# Nanobody variants against ketosteroid isomerase

Target, ketosteroid isomerase: MTREEMDELFERHCAAEAANDVDAIMDTLAEDVEHDAVGDPQGTLRDPAAIAQRYRDLFDAISEDKMETVHRYYGEDFFVDESHWYGRATGTFLGIPGGNRPIDFRILHVCEIRDDKISRENVWLDTAAIMQQLTAPA

Starting nanobody, numbered sequentially rather than by an antibody scheme: QVQLQESGGGLVQPGGSLRLSCAASGFTFGYANMSWVRQAPGEGREWVSGIYPGKGITDYADSVKGRFTIARDNVKNTLYLLMDSLKSDDTAVYYCAKMRLLSPLSDLDAISSWGQGTQVTVSS

The two are predicted to dock like this:
């Protein structure tokens, strides 16, 4: 894929997430995708039903206002996107009641690509920043 | 092919109101970052307002805050700009713009497509 094609794929994936559209999210993923949300106790998921449930659980916990790329780096068949996410913790997030509080954090995506789809999605959240915001006095 | 067609411009008196529309096709409108950008005669482009997909969070240039309202209708694939309390300084060609996702709404270098524009003239 060209850099522009990688951008379009990732941006379609992120737009589907912002819309909470699980089916549209799954359409950007390879059938045999490895979905690795670092720190998630279930580890790397490969079952599409389990991956879809991970997204539904996420949307029960947080609600996105916006996400903006800070930097993006490209390989031949992968990219890395550094972004800043803004939104609210509308449910329990990272085991902490969210209280509908505004939160913002840096997020890193490492995405491998095969056959014009994301074949591995590796996601890192700034967990320390999230926990500090969720445990701060109201 | 991305197509954006603005309408609703015209001549108004200071203090008047106008509603601009932008019909969009050739892309998934509901997933797009959309903006209004204007250009006065002899001036550069000025970002006016933008709206994110999803919840539709909005943002405005300081020069139009409290007077202009951006909105989107994802069923009709239409972007709107409601302009109230118009001033002579608002005279410009107004463009509907599709912004690259994950870029700031006000980043004029992130415009991926824009339309032909609609003229707004504010004069007594």
């Amino acid at each position: 894929m060209t850099r522009e094609e990688m951008d379009e794929l990732f941006e379609r994936h992120c737009a589907a997430e912002a819309a909470n559209d699980v089916d549209a999210i799954m359409d950007t993923l390879a059938e045999d995708v490895e979905h690795d949300a670092v720190g998630d106790p279930q580890g790397t998921l490969r079952d599409p039903a389990a991956i879809a449930q991970r997204y539904r659980d996420l949307f029960d916990a947080i609600s996105e206002d916006k996400m903006e790329t800070v930097h993006r780096y490209y390989g031949e068949d992968f990219f890395v996107d550094e972004s800043h996410w803004y939104g609210r913790a509308t449910g329990t997030f990272l085991g902490i009641p969210g209280g509908n509080r505004p939160i913002d954090f840096r997020i890193l995506h490492v995405c491998e690509i095969r056959d014009d789809k994301i074949s591995r999605e590796n996601v890192w959240l700034d967990t320390a920043a999230i926990m500090q915001q969720l445990t701060a006095p109201a | 092919q991305v197509q954006l067609q603005e309408s609703g411009g015209g001549l108004v008196q200071p203090g008047g109101s106008l509603r601009l529309s932008c019909a969009a096709s050739g892309f998934t409108f509901g997933y797009a970052n959309m903006s209004w950008v204007r250009q006065a005669p002899g001036e550069g482009r000025e970002w006016v307002s933008g709206i994110y997909p999803g919840k539709g969070i909005t943002d405005y240039a300081d020069s139009v805050k409290g007077r202009f309202t951006i909105a989107r209708d994802n069923v009709k694939n239409t972007l709107y700009l409601l302009m109230d309390s118009l001033k002579s300084d608002d005279t410009a060609v107004y463009y509907c713009a599709k912004m690259r996702l994950l870029s700031p709404l006000s980043d004029l270098d992130a415009i991926s497509s824009w339309g032909q524009g609609t003229q707004v003239t504010v004069s007594s």

All structures and outcomes described here were predicted by computation, and no binding was measured.

## CDR1 and CDR3 along the target helices

Trial 1 tested Y31L, which was annotated as affinity-reducing in the prediction. In the starting binder, which served as the parent sequence, Y31 of CDR1 lay against the target's helical A15 and A19 and hydrogen-bonded to its loop residue D21. The variant could not be placed with confidence. Leucine is hydrophobic enough to suit the alanines, so the missing hydroxyl or flat ring may have been the cost.

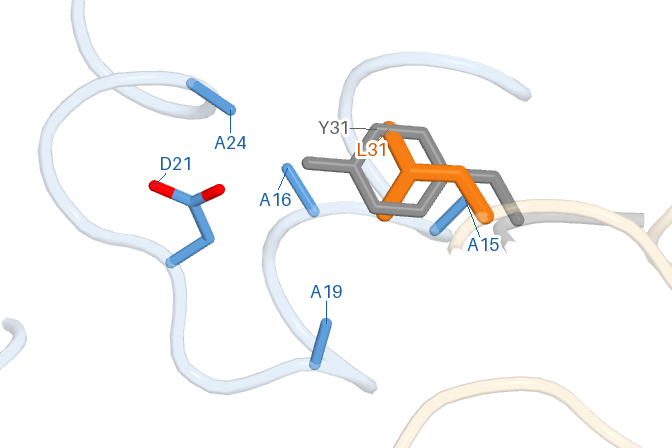
Y31L is shown with the old side chain in gray, the new one in orange, and target A15, A19 and D21 in blue. In every panel, a dashed line is a polar contact in that particular model; some don't hold up in repeat predictions, and the text doesn't count them.

With Y31R and L102Q in trial 2, the binder likely ranked below the parent sequence in predicted binding. L102 of CDR3 had nestled among target F10, E11, C14 and M67, its backbone hydrogen-bonded to that of target T69. Both replacements put polar side chains where largely nonpolar contacts had been, but their effects could not be separated, and the modelled complex was uncertain.

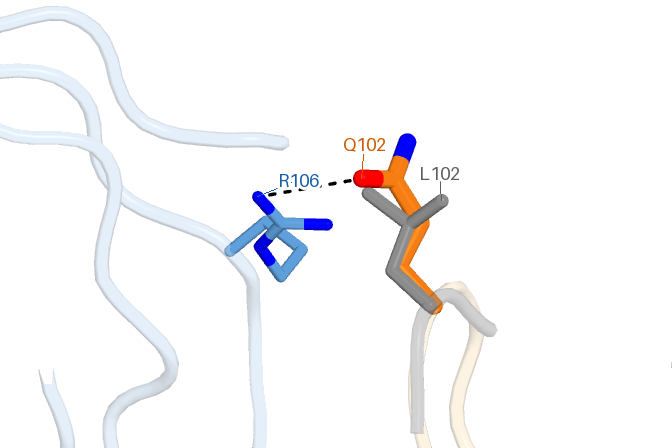
L102Q is shown with target R106, the old binder laid onto the new pose.

Trial 3 predicted that if L102H was made, the binder would bind the target worse. The binder's leucine had reached between a target helix and strand, touching the hydrophobic F10, C14 and M67. No reliable arrangement emerged for histidine, whose rigid, polar ring was probably a poorer match for that surface.

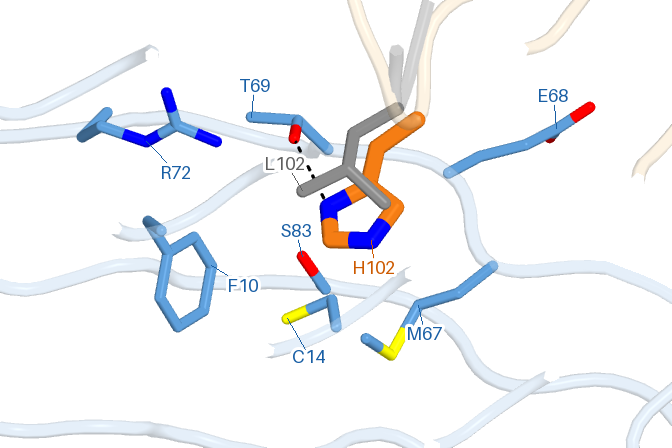
L102H is shown among target F10, C14, M67 and T69.

In trial 4, modelled engagement of the target by the Y31W variant waned. Tryptophan kept an aromatic face in CDR1, but its contacts could not be established. It is larger than tyrosine and carries its hydrogen-bond donor elsewhere, so it may have been unable to cover target A15 and A19 while also reaching D21.

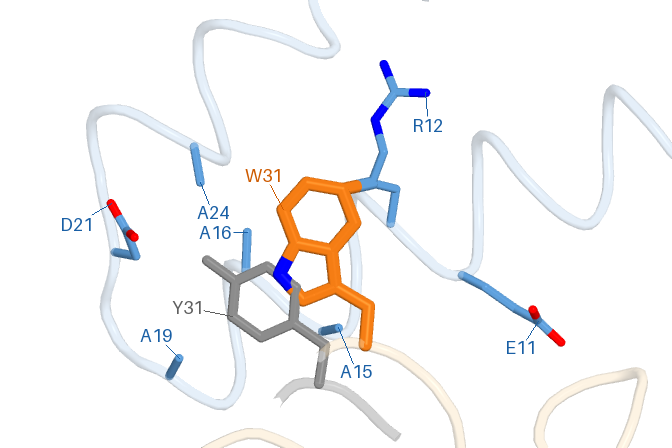
Y31W is shown beside target A15, A16, A19 and D21.

## CDR2 at the target strand, and neighboring CDR1

Trial 5 indicated that, were the binder to take on Y52G, the expected result would be a loss of binding. Y52 of CDR2 had rested against K66 of the target strand and hydrogen-bonded to target E68. Glycine has no side chain for either role and also loosens the backbone. Either effect could have mattered, although the variant's placement was too uncertain to tell.

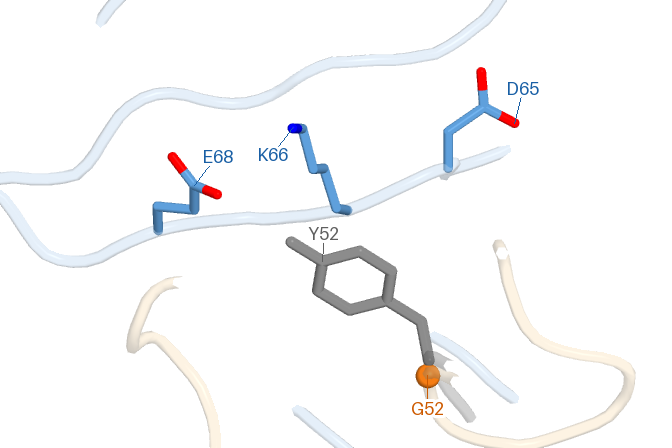
Y52G is shown with target D65, K66 and E68.

Against the parent sequence, G30K with I57F likely won on predicted binding in trial 6. Binder position 30, in CDR1, made no consistent target contact as glycine or lysine. In CDR2, F57 leaned on target D65 as isoleucine had. The ring may have offered a broader surface, and the lysine may have complemented the acidic target from a distance, but neither was tested alone. Both replacements entered the parent sequence.

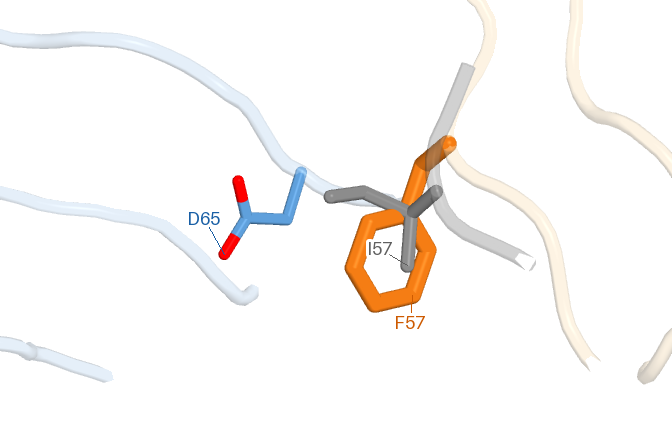
I57F is shown next to target D65.

## CDR3 and the CDR2 turn

Trial 7 tested P104L, and its computed annotation was strongly affinity-reducing. P104 of CDR3 had sat against target E68, whereas the leucine variant had no dependable position on the target. Proline restricts the backbone, so it plausibly held the loop in a shape that presented the binder's nearby L101 and L102.

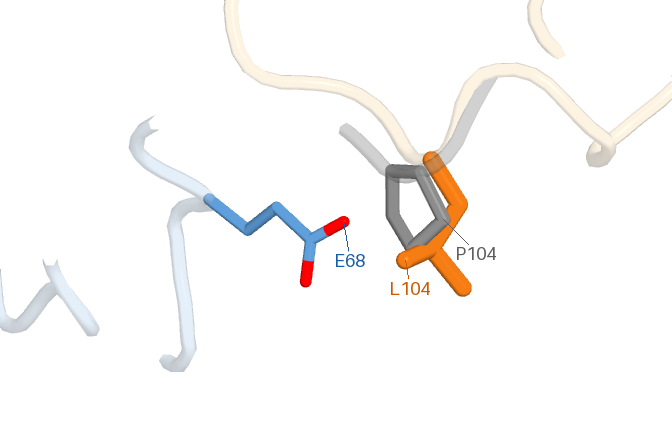
P104L is shown next to target E68.

With L102W in trial 8, the binder likely ranked far below the parent sequence in predicted binding. Leucine had fitted against target F10, C14 and M67 while pairing its backbone with target T69. The tryptophan complex was poorly defined. Hydrophobicity alone was apparently insufficient, and the large indole may have held the two backbones apart.

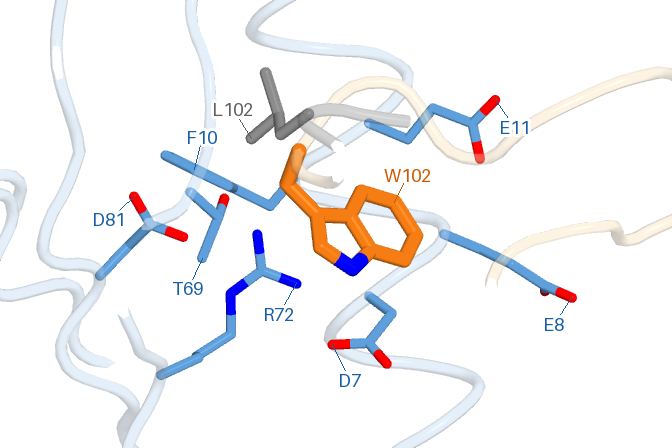
L102W is shown among target F10, E11, T69 and R72.

Trial 9 predicted that if G54A and L101F were made together, the binder would bind worse. G54 of CDR2 had only grazed target A18 and A19, while L101 of CDR3 had lain against target E11. Each replacement added bulk near the helix, making crowding a possible cause. Without a trustworthy structure, this trial could not assign the loss to either one.

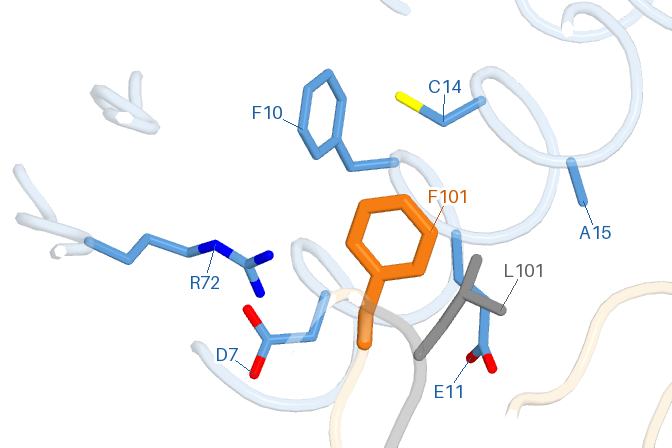
L101F is shown with target F10, E11, C14 and A15.

In trial 10, predicted engagement of the target by the S103E variant intensified. Neither serine nor glutamate at this CDR3 position held a stable target contact, so the contacts did not explain the gain. An effect on loop shape or longer-range electrostatics remained conjecture. E103 was carried forward in the parent sequence along with K30 and F57.

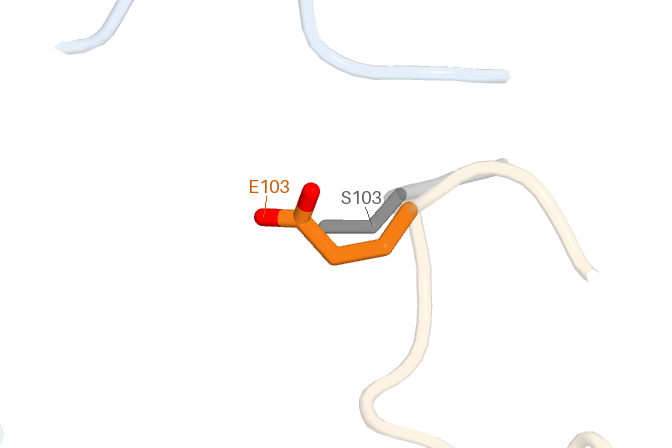
S103E is shown with no target residue close enough to be drawn.

Trial 11 indicated that, were the binder to take on L102Q, the computed result would be a loss of binding. This separated the replacement from its earlier partner, Y31R, though in a newer parent sequence. Leucine's contacts with target F10, C14 and M67 gave way to an uncertain model. Glutamine is close to leucine in size, which pointed to its polar amide as the likely mismatch.

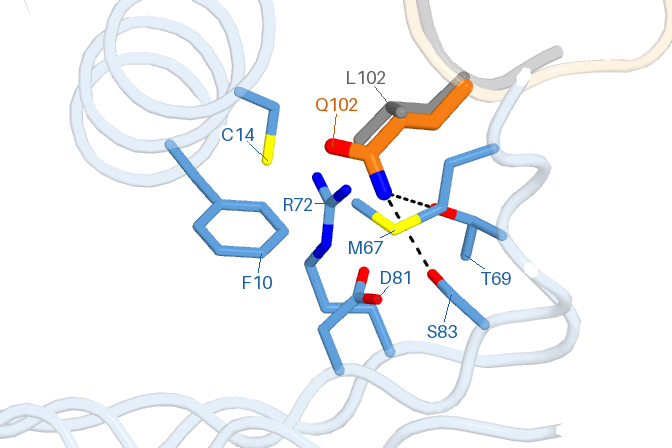
L102Q is shown among target F10, C14, M67 and T69.

Against the parent sequence, L101F alone likely lost on predicted binding in trial 12, and by a wide margin. The binder's L101 had lain along the target helix at E11, C14 and A15, but phenylalanine could not be positioned reliably. A branched aliphatic chain may have followed that surface better than a rigid ring. The loss did not require G54A, although the changed parent sequence prevented a direct comparison with trial 9.

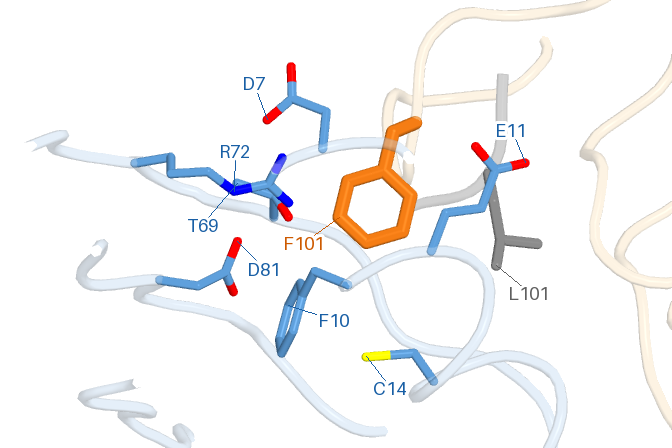
L101F is shown with target F10, E11, C14 and R72.

## The CDR2 and CDR1 tyrosines, and CDR3 position 101

Trial 13 tested Y52R, for which the predicted annotation was affinity-reducing. The binder's tyrosine had combined contact with target K66 and a hydrogen bond to target E68. Arginine could in principle pair with the acidic E68 or D65, but no convincing arrangement appeared. Losing the ring and bringing a positive charge near K66 may have outweighed any attraction.

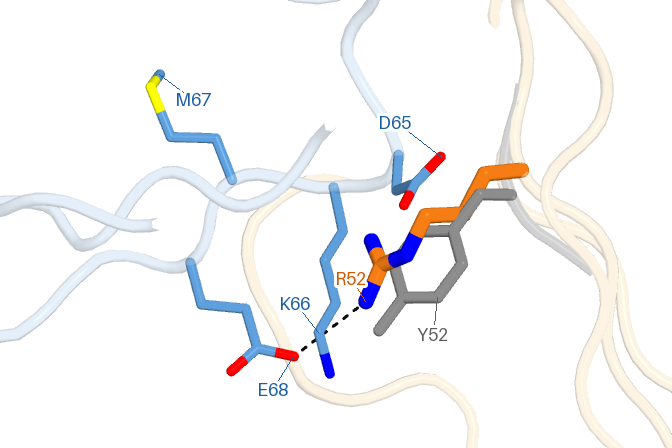
Y52R is shown beside target D65, K66, M67 and E68.

With Y52A in trial 14, the binder likely ranked below the parent sequence in modelled binding. Alanine only brushed target D65 and kept neither the K66 contact nor the hydrogen bond to E68. Together with the glycine and arginine results, this suggested that the strand favored tyrosine's combination of ring and hydroxyl, although the two features were not tested separately.

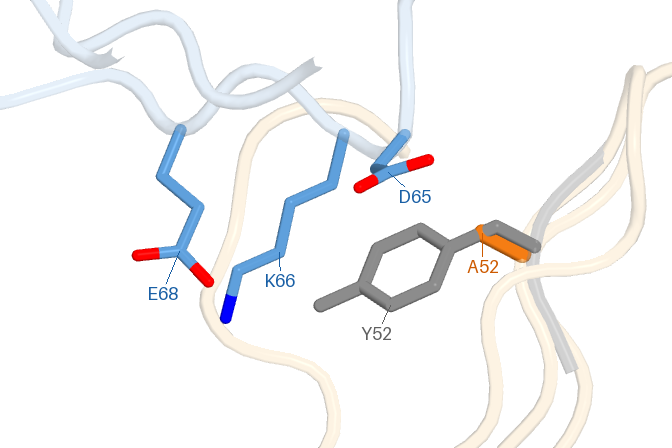
Y52A is shown with target D65, K66 and E68.

Trial 15 predicted that if Y31K and L101Y were made, the binder would bind far worse. Its Y31 had covered target A15, A16 and A19 and bonded to D21, while its L101 had met target E11, C14 and A15. The new binding geometry was doubtful. The outcome agreed with earlier losses on removing Y31 or making position 101 aromatic, but each replacement's share was unknown.

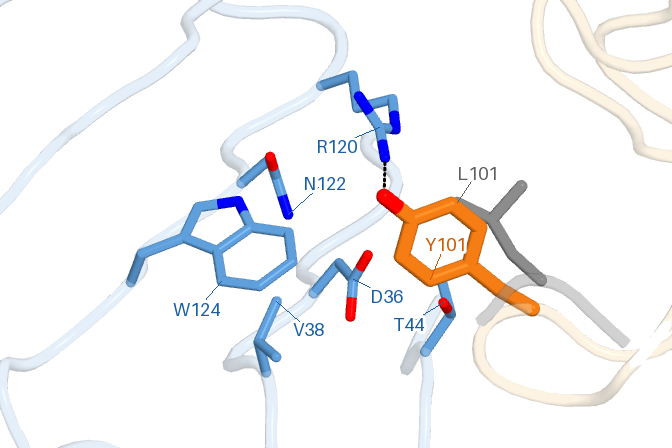
L101Y is shown with target D36, V38, R120 and W124, the old binder laid onto the new pose.

## CDR1 and CDR2 at the interface margin

In trial 16, computed engagement of the target by the N33A variant intensified greatly. This CDR1 position had no persistent target contact before or after, leaving the gain unexplained by contacts. A small nonpolar side chain may have let the neighboring binder loops settle more favorably. A33 joined the parent sequence.

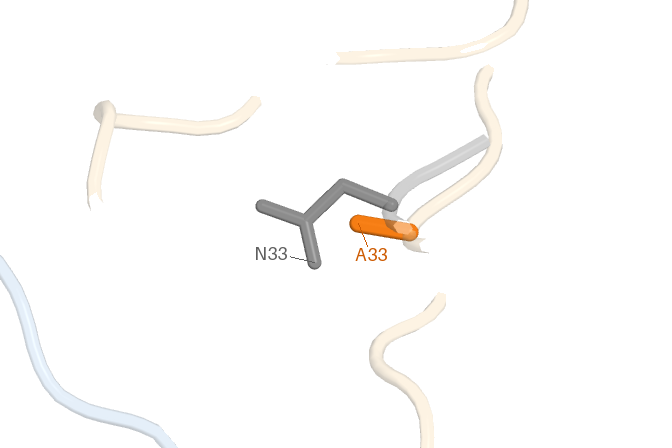
N33A is shown with no target residue near enough to be drawn.

Trial 17 indicated that, were the binder to take on G54Q, the expected result would be a large loss of binding. Glycine had skimmed target A18 and A19, and glutamine made fuller contact with A19. However, the binder's adjacent K55 lost its packing against target E64 and D65 and its salt bridge to D65. The added side chain probably disturbed the CDR2 turn, costing more than the new contact returned.

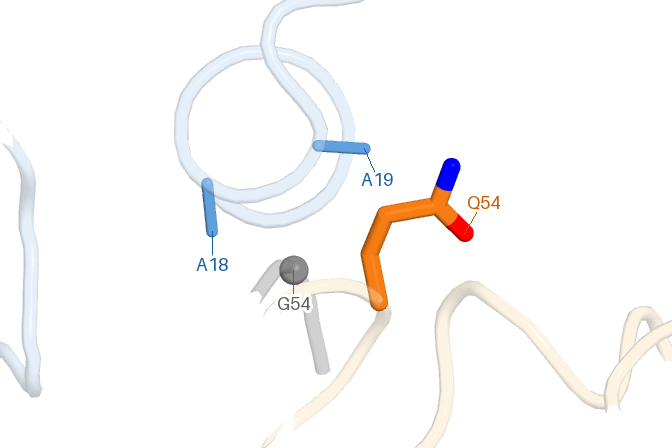
G54Q is shown beside target A18 and A19.

Against the parent sequence, P53I likely lost on predicted binding in trial 18. P53 of CDR2 had lightly touched target A18, and isoleucine made no lasting contact. The binder's K55 now lay against target A18 instead of E64 and D65, and its Y52 lost the hydrogen bond to target E68. Proline thus seemed to matter by directing its neighbors toward the strand.

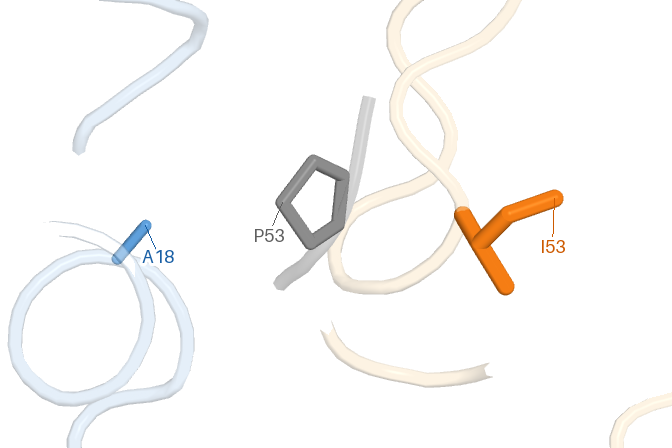
P53I is shown next to target A18.

## The whole interface

The best design overall was the parent sequence established in trial 16, carrying G30K, N33A, I57F and S103E. It ranked far above the starting nanobody in predicted binding, and its interface was modelled with moderate confidence.

Final nanobody: QVQLQESGGGLVQPGGSLRLSCAASGFTFKYAAMSWVRQAPGEGREWVSGIYPGKGFTDYADSVKGRFTIARDNVKNTLYLLMDSLKSDDTAVYYCAKMRLLEPLSDLDAISSWGQGTQVTVSS

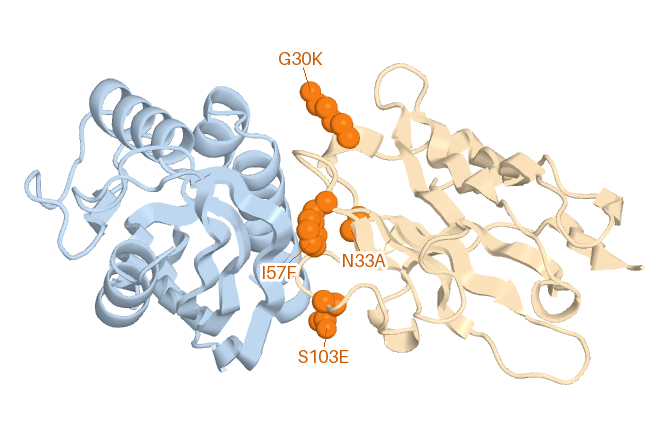
The final complex is shown with the target in pale blue, the binder in pale orange, and the side chains from G30K, N33A, I57F and S103E as orange spheres.

The predictions favored a binder that spanned the target's helix and neighboring strand. In CDR3, they favored leucine at 101 against target E11, C14 and A15, and leucine at 102 against target F10, C14 and M67, with a backbone hydrogen bond to T69. Tyrosine was preferred where packing and hydrogen bonding coincided: binder Y31 at target A15, A19 and D21, and binder Y52 at target K66 and E68. The binder's K55 supplied a hydrogen bond to target S63 and a salt bridge to target D65, against which binder F57 also rested.

The predictions disfavored aromatic rings at binder position 101, polar or bulky residues at 102, and every tested replacement of Y31 or Y52. They also favored keeping P53, G54 and P104, probably for loop shape. The predicted gains left all of these residues intact and came from alanine at 33, glutamate at 103, and the pairing of lysine at 30 with phenylalanine at 57, of which only F57 steadily touched the target.